Client: The target is the catalytic domain of a dual specificity phosphatase from Acidobacteriaceae: MIQVYPNLFVGSQDDYEMGRNEFGSWLVIQACKEPYHRQALGYTGRAVSKDHPEYLIAKRDNRLILNLVDAADPAYIPDEIMDTAISEIHAALARGQQVFVHCNQGHSRSPAIAMLYMGTHTDVLPLSFEDARVTFSGIYPPFAPAGGTSGFLRRRWLLLR

My starting nanobody is: QVQLVESGGGLVRPGGSLRLSCAASGSIFSSLHLGWYRQAPGKQRELVARILTSGGTLYADSVKGRFTISRDNAKNAVYLQMNSLKPEDTAVYYCNALDPFRPISHYWGQGTQVTVSS

The two are predicted to dock like this:
Amino acid sequence: MIQVYPNLFVGSQDDYEMGRNEFGSWLVIQACKEPYHRQALGYTGRAVSKDHPEYLIAKRDNRLILNLVDAADPAYIPDEIMDTAISEIHAALARGQQVFVHCNQGHSRSPAIAMLYMGTHTDVLPLSFEDARVTFSGIYPPFAPAGGTSGFLRRRWLLLR
Amino acid sequence: QVQLVESGGGLVRPGGSLRLSCAASGSIFSSLHLGWYRQAPGKQRELVARILTSGGTLYADSVKGRFTISRDNAKNAVYLQMNSLKPEDTAVYYCNALDPFRPISHYWGQGTQVTVSS
């Protein structure tokens, strides 16, 4: 896992599972429908009902568990998921807590959440999305966002400017 | 709801200075990012400067080193000190507040004219 901002770390499912016993005092954000959101709700089918109160987001102790897949189209990334994630990062960092954001491979969903936080609540990334993406790729070299996360970030950078 | 009222615009010669002020109403001022935008005739409105709730600042390249944004949470005010003014700075300047939480929302003032002319 890689630190991208003071007390903010990004990585993969493997990083989480290898360090699992070390995150007890951390906020852990799991940007993974599979396996973590499915396990938290306990369903075995392809999807849970959209009426389920935890359909988008489940909280379990120190874990914020997101129903997020690495979609090709930004229209399939719910604003509520991304906004909840960055608000929880903001609150955790304000109280001095360490935060780990991970997805399955650590290339798209988890770094996109961290980049969105840094663009929304900090002054460390450029105003231009293209420059911000270059800057963030220097901070987090594994960054390889899919079309959905890339397009979502681009839209959000326009809203911030 | 947040209401924003600008003041301090006017006519100034190149190389001169102006200080814009924006008074905000509403109880959530300290939770907002504040900023100044400008729009020249026939151009798109552009961000000039932003000051975050943390005190962090962002500037457009065209104004870096000449303009300084500041905020006073006790007075519910944001300021733009504009030095070394150029004719290219001529525009309507808008105070802006950005709620960075959900949903992300902008609030705008009415605008104040700044004219830099010899």

How does it sit?

Consultant: Numbering each chain sequentially, CDR3 lies against target helices bearing Asp83, His90, His121 and Arg156. CDR2 meets the target's Thr122–Asp123 loop, while framework Tyr37 and Leu47 hold its terminal Arg161. All structures and outcomes here are computed predictions, not measurements.

Client: In CDR2, what about arginine 50 to leucine, leucine 52 to methionine, serine 54 to glutamate and threonine 57 to isoleucine? Arg50 hydrogen-bonds to target Leu160's backbone, Leu52 and Thr57 meet that loop, and Ser54 has no steady partner.

Consultant: This mutant ranks far worse, with no reliable placement. Leucine cannot make Arg50's bond, though any of the substitutions could be responsible.

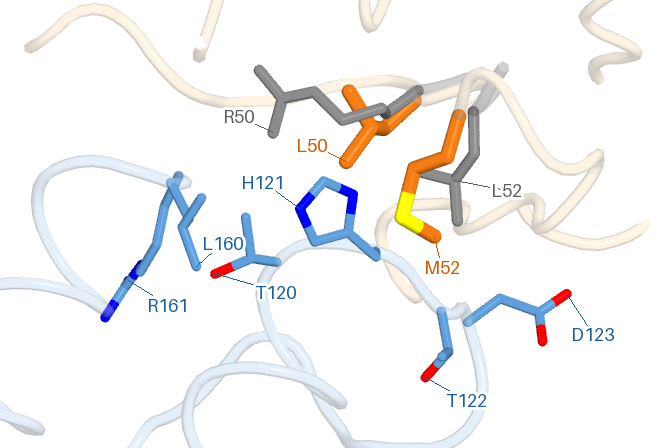
Leucine 52 to methionine and arginine 50 to leucine, overlaid on the reference pose near target Asp123 and Leu160, with old side chains gray, new ones orange and target residues blue. In every panel, a dashed line is a polar contact in that particular model; the discussion ignores those that don't recur across predictions.

Client: And isoleucine 104 to leucine, where CDR3 rests on target Arg156?

Consultant: Predicted affinity is much lower. Leu104 also reaches target Asp79 and Leu159, but binder Arg102 and Thr57 lose their hydrogen bonds. Moving the side chain's branch may unsettle the loop.

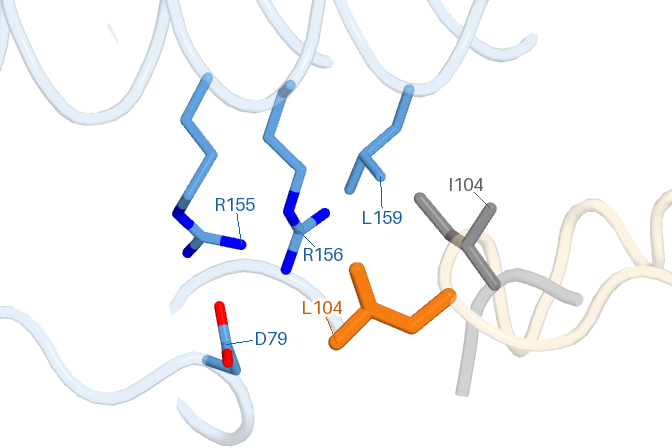
Isoleucine 104 to leucine, with target Asp79, Arg156 and Leu159.

Client: Take proline 100 to valine with arginine 102 to alanine. Pro100 touches target His121; Arg102 lies against target Asp83 and bonds to Thr84.

Consultant: The modelled interface improves, making this the reference, the design later mutants build on. Val100 meets target Thr120, and Ala102 keeps only Asp83. Removing proline may free the backbone, but the two effects cannot be separated.

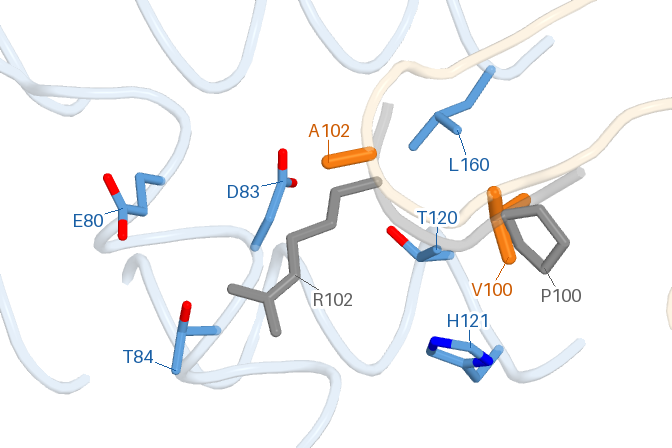
Arginine 102 to alanine and proline 100 to valine, with target Asp83, Thr120 and His121.

Client: What about threonine 53 to aspartate? This CDR2 residue has no consistent contact.

Consultant: It is expected to be a much stronger binder and becomes the reference. Asp53 presses against target His90 and hydrogen-bonds to it, probably because a carboxylate suits the histidine ring. Binder His33 also gains a bond to target His121, while Thr57 loses its bond to target Asp123.

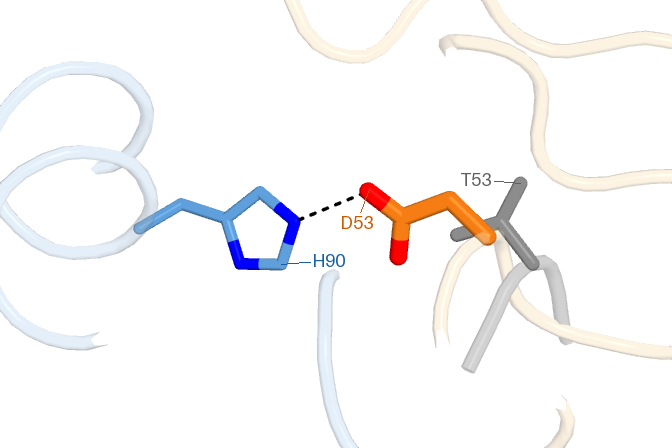
Threonine 53 to aspartate, with target His90.

Client: Proline 103 to tyrosine? In this reference, Pro103 nestles among target Asp83, Ile86, Thr120 and His121.

Consultant: The mutant underperforms badly in silico. The nanobody shifts, Tyr103 only grazes target Asp79 and Asp83, and binder His33 loses target His121. The niche likely favors a compact ring.

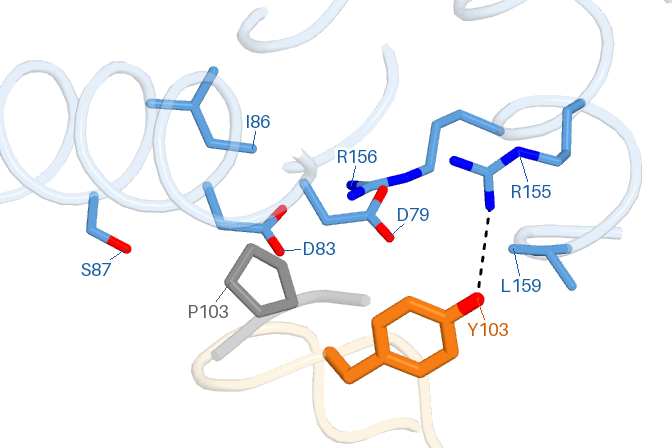
Proline 103 to tyrosine, with target Asp79, Asp83 and Ile86.

Client: Suppose we pair arginine 50 to leucine with phenylalanine 101 to tyrosine. Arg50 bonds to and leans on target Leu160; Phe101 brushes target Ser87.

Consultant: The ranking is far worse, and no dependable pose emerges. Arg50's bond is again a suspect, without being isolated.

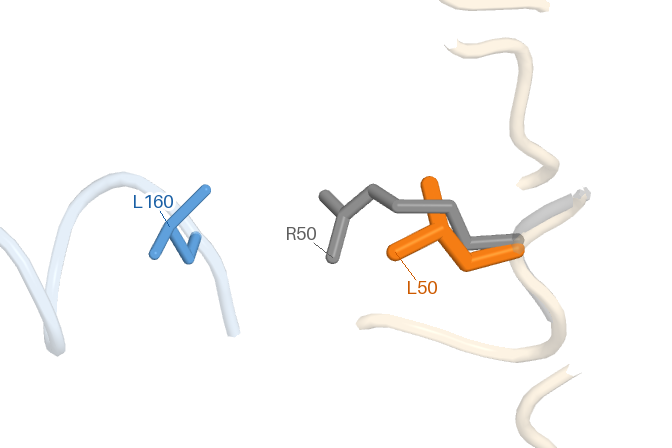
Arginine 50 to leucine, overlaid on the reference pose beside target Leu160.

Client: Consider glycine 56 to phenylalanine, threonine 57 to tyrosine, tyrosine 59 to isoleucine and isoleucine 104 to threonine. The first three skim target Asp123 or Leu127. Ile104 now contacts target Asp79, Asp83 and Arg156, its backbone bonding to Asp83.

Consultant: The modelled interface deteriorates sharply, leaving the placement uncertain. Aromatic rings might crowd CDR2, or polar threonine might fill Ile104's space poorly.

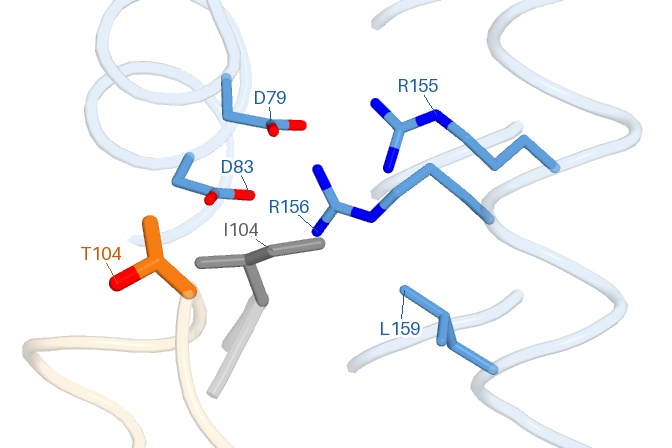
Isoleucine 104 to threonine, with target Asp79, Asp83 and Arg156.

Client: How about aspartate 53 to glycine with isoleucine 104 to valine? These sit at target His90 and between Asp83 and Arg156, respectively.

Consultant: Expect a far weaker binder. Gly53 has no stable partner, and Val104 hardly reaches target Arg156. Several contacts revert to their pattern before Asp53, suggesting that the aspartate helps seat the nanobody, though valine may contribute.

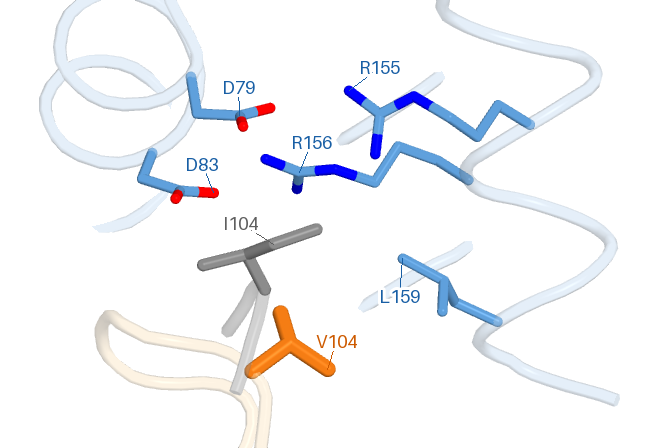
Isoleucine 104 to valine, with target Asp83 and Arg156.

Client: Leucine 98 to phenylalanine? This CDR3 residue just reaches target Leu160.

Consultant: Predicted affinity is lower. Phe98 settles against target Thr120, and binder His33 loses its bond to that residue's backbone. The rigid ring may displace its neighbors.

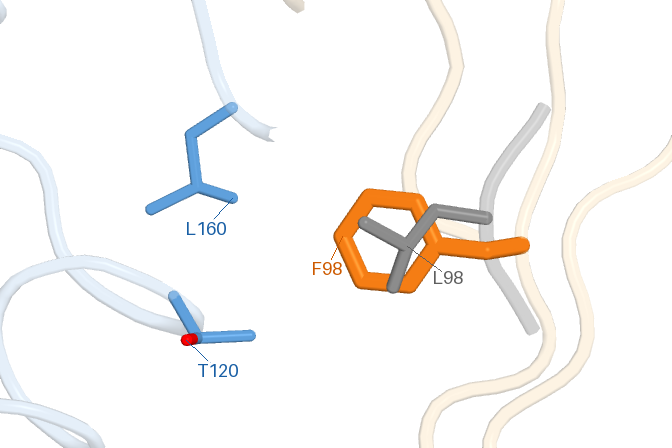
Leucine 98 to phenylalanine, with target Thr120 and Leu160.

Client: Take threonine 57 to isoleucine, leucine 58 to tyrosine, phenylalanine 101 to leucine and proline 103 to aspartate. Thr57 and Leu58 meet target Asp123, Phe101 skims Ser87, and Pro103 occupies its niche.

Consultant: This ranks far worse and yields no trustworthy pose. Placing a negative charge near target Asp83 is one plausible cause among several.

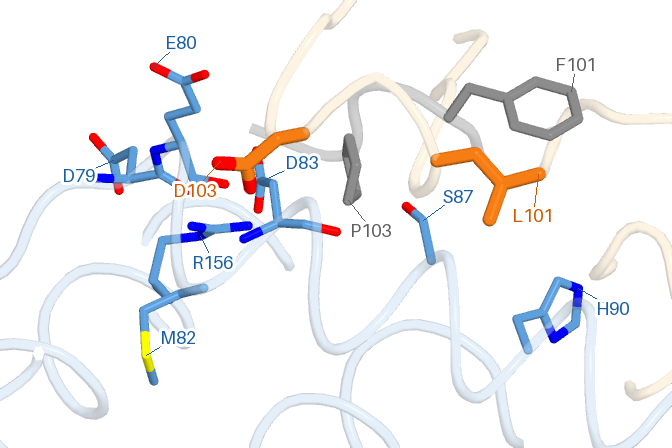
Proline 103 to aspartate and phenylalanine 101 to leucine, overlaid on the reference pose near target Asp83 and Ser87.

Client: And aspartate 53 to threonine with serine 105 to isoleucine? Asp53 holds target His90; Ser105 has no regular partner.

Consultant: In silico, it underperforms by a wide margin. Thr53 scarcely meets target His90, and Ile105 finds no partner. The missing carboxylate is the likelier cause, given the earlier reverse substitution.

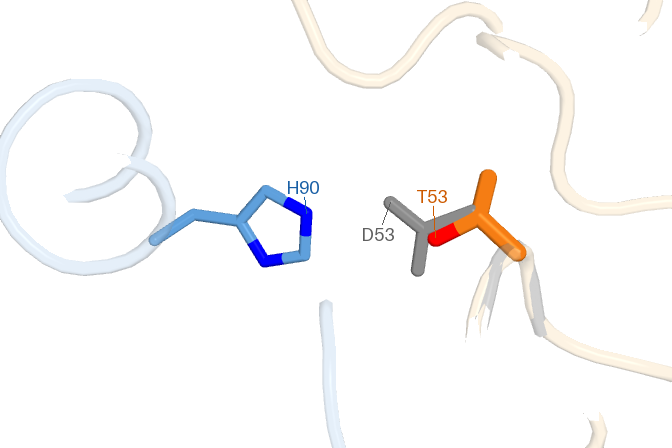
Aspartate 53 to threonine, with target His90.

Client: Valine 100 to histidine? Val100 now lies against target His90 and His121, with a backbone bond to Ser87.

Consultant: The modelled interface deteriorates greatly. His100 keeps both histidine contacts but loses the bond, and binder Asp53 and Pro103 lose some packing. The larger, polar ring probably disturbs their fit.

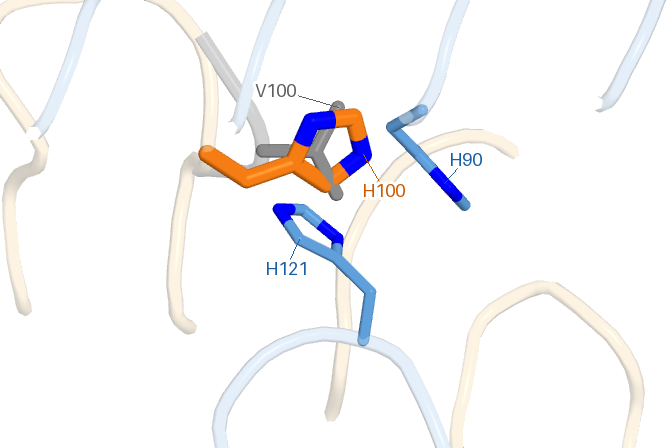
Valine 100 to histidine, with target His90 and His121.

Client: What of arginine 50 to isoleucine, leucine 52 to valine, tyrosine 59 to isoleucine and isoleucine 104 to valine? In order, these touch target Leu160, His121 through Asp123, Leu127 lightly, and Asp79, Asp83 and Arg156.

Consultant: Predicted affinity is far lower, with no convincing placement. Shortening several contacting side chains may remove too much support.

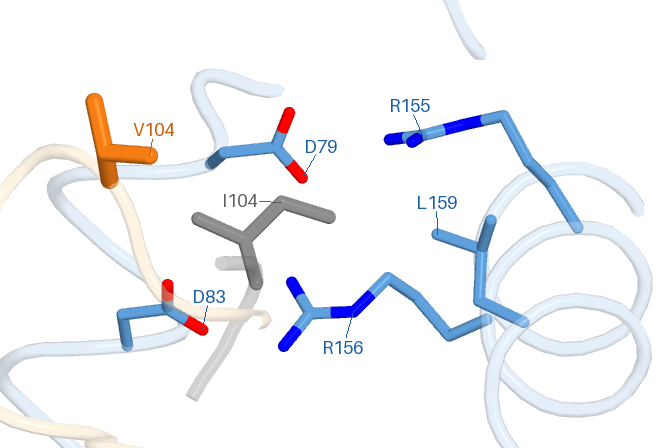
Isoleucine 104 to valine, overlaid on the reference pose near target Asp83 and Arg156.

Client: Leucine 58 to proline, where CDR2 rests on target Asp123?

Consultant: It ranks much worse. Pro58 keeps that contact, but binder Arg50 switches from target Leu160 to Thr120, and binder Leu47 loses its backbone bond to target Arg161. Proline may distort the strand supporting them.

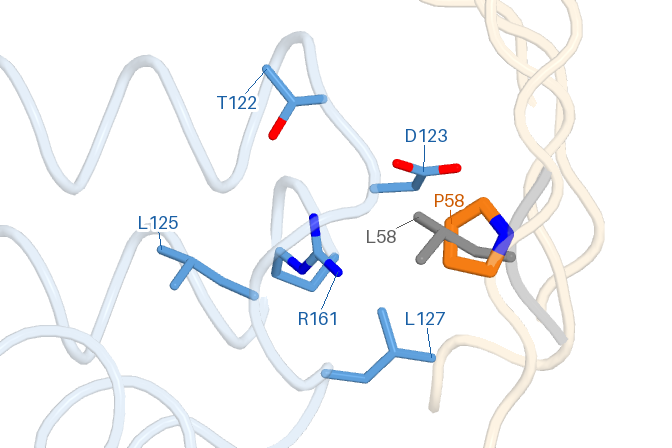
Leucine 58 to proline, with target Asp123, Leu127 and Arg161.

Client: Consider glycine 56 to asparagine, leucine 98 to methionine, phenylalanine 101 to tyrosine and alanine 102 to tyrosine. These lightly touch target Asp123, Leu160, Ser87 and Asp83, respectively.

Consultant: This mutant outperforms the reference in silico and replaces it. Met98 packs against target Leu160, and Tyr101's backbone bonds to target Ser87; Asn56 and Tyr102 remain marginal. Flexible methionine may fit where phenylalanine does not, though no substitution earns individual credit. Tolerating Tyr101 here also points toward Leu50 as the problem in their earlier pairing.

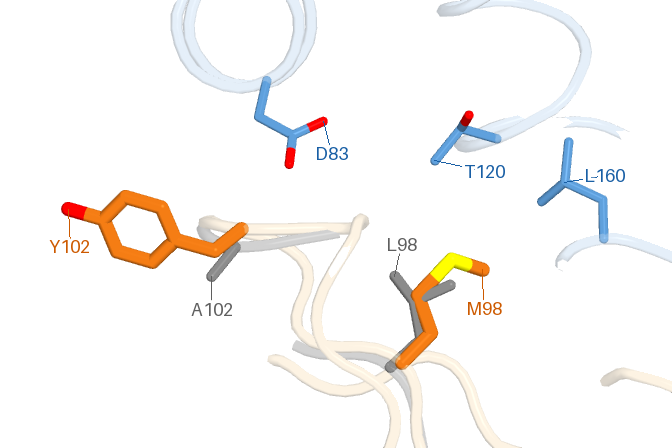
Leucine 98 to methionine and alanine 102 to tyrosine, with target Leu160 and Asp83.

Client: Which design is best overall?

Consultant: That one, carrying Asp53, Asn56, Met98, Val100, Tyr101 and Tyr102. It ranks far better than the start, with a confidently predicted interface: QVQLVESGGGLVRPGGSLRLSCAASGSIFSSLHLGWYRQAPGKQRELVARILDSGNTLYADSVKGRFTISRDNAKNAVYLQMNSLKPEDTAVYYCNAMDVYYPISHYWGQGTQVTVSS

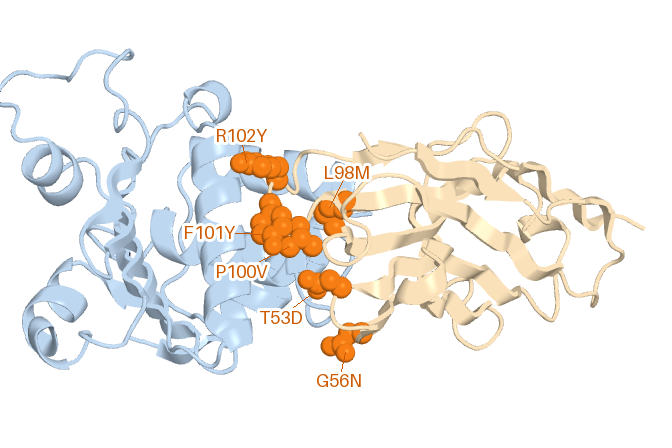
The final complex, with the target pale blue, the binder pale orange and side chains differing from the start as orange spheres.

Client: So what does this target want?

Consultant: The predictions favor aspartate at binder position 53, facing target His90, with His33 bonding to target His121. In CDR3, they favor compact Val100 and Pro103, backbone bonds to target Ser87 and Asp83, and isoleucine at 104, where even leucine fares poorly. Flexible, nonpolar Met98 suits target Leu160, although its evidence comes from a combined mutant. Binder Tyr37, Leu47 and Arg50 grip the target's tail; Arg50 looks worth keeping, though it is never changed alone. The predictions disfavor bulky rings at 98, 100 and 103, proline at 58, and removing the carboxylate at 53.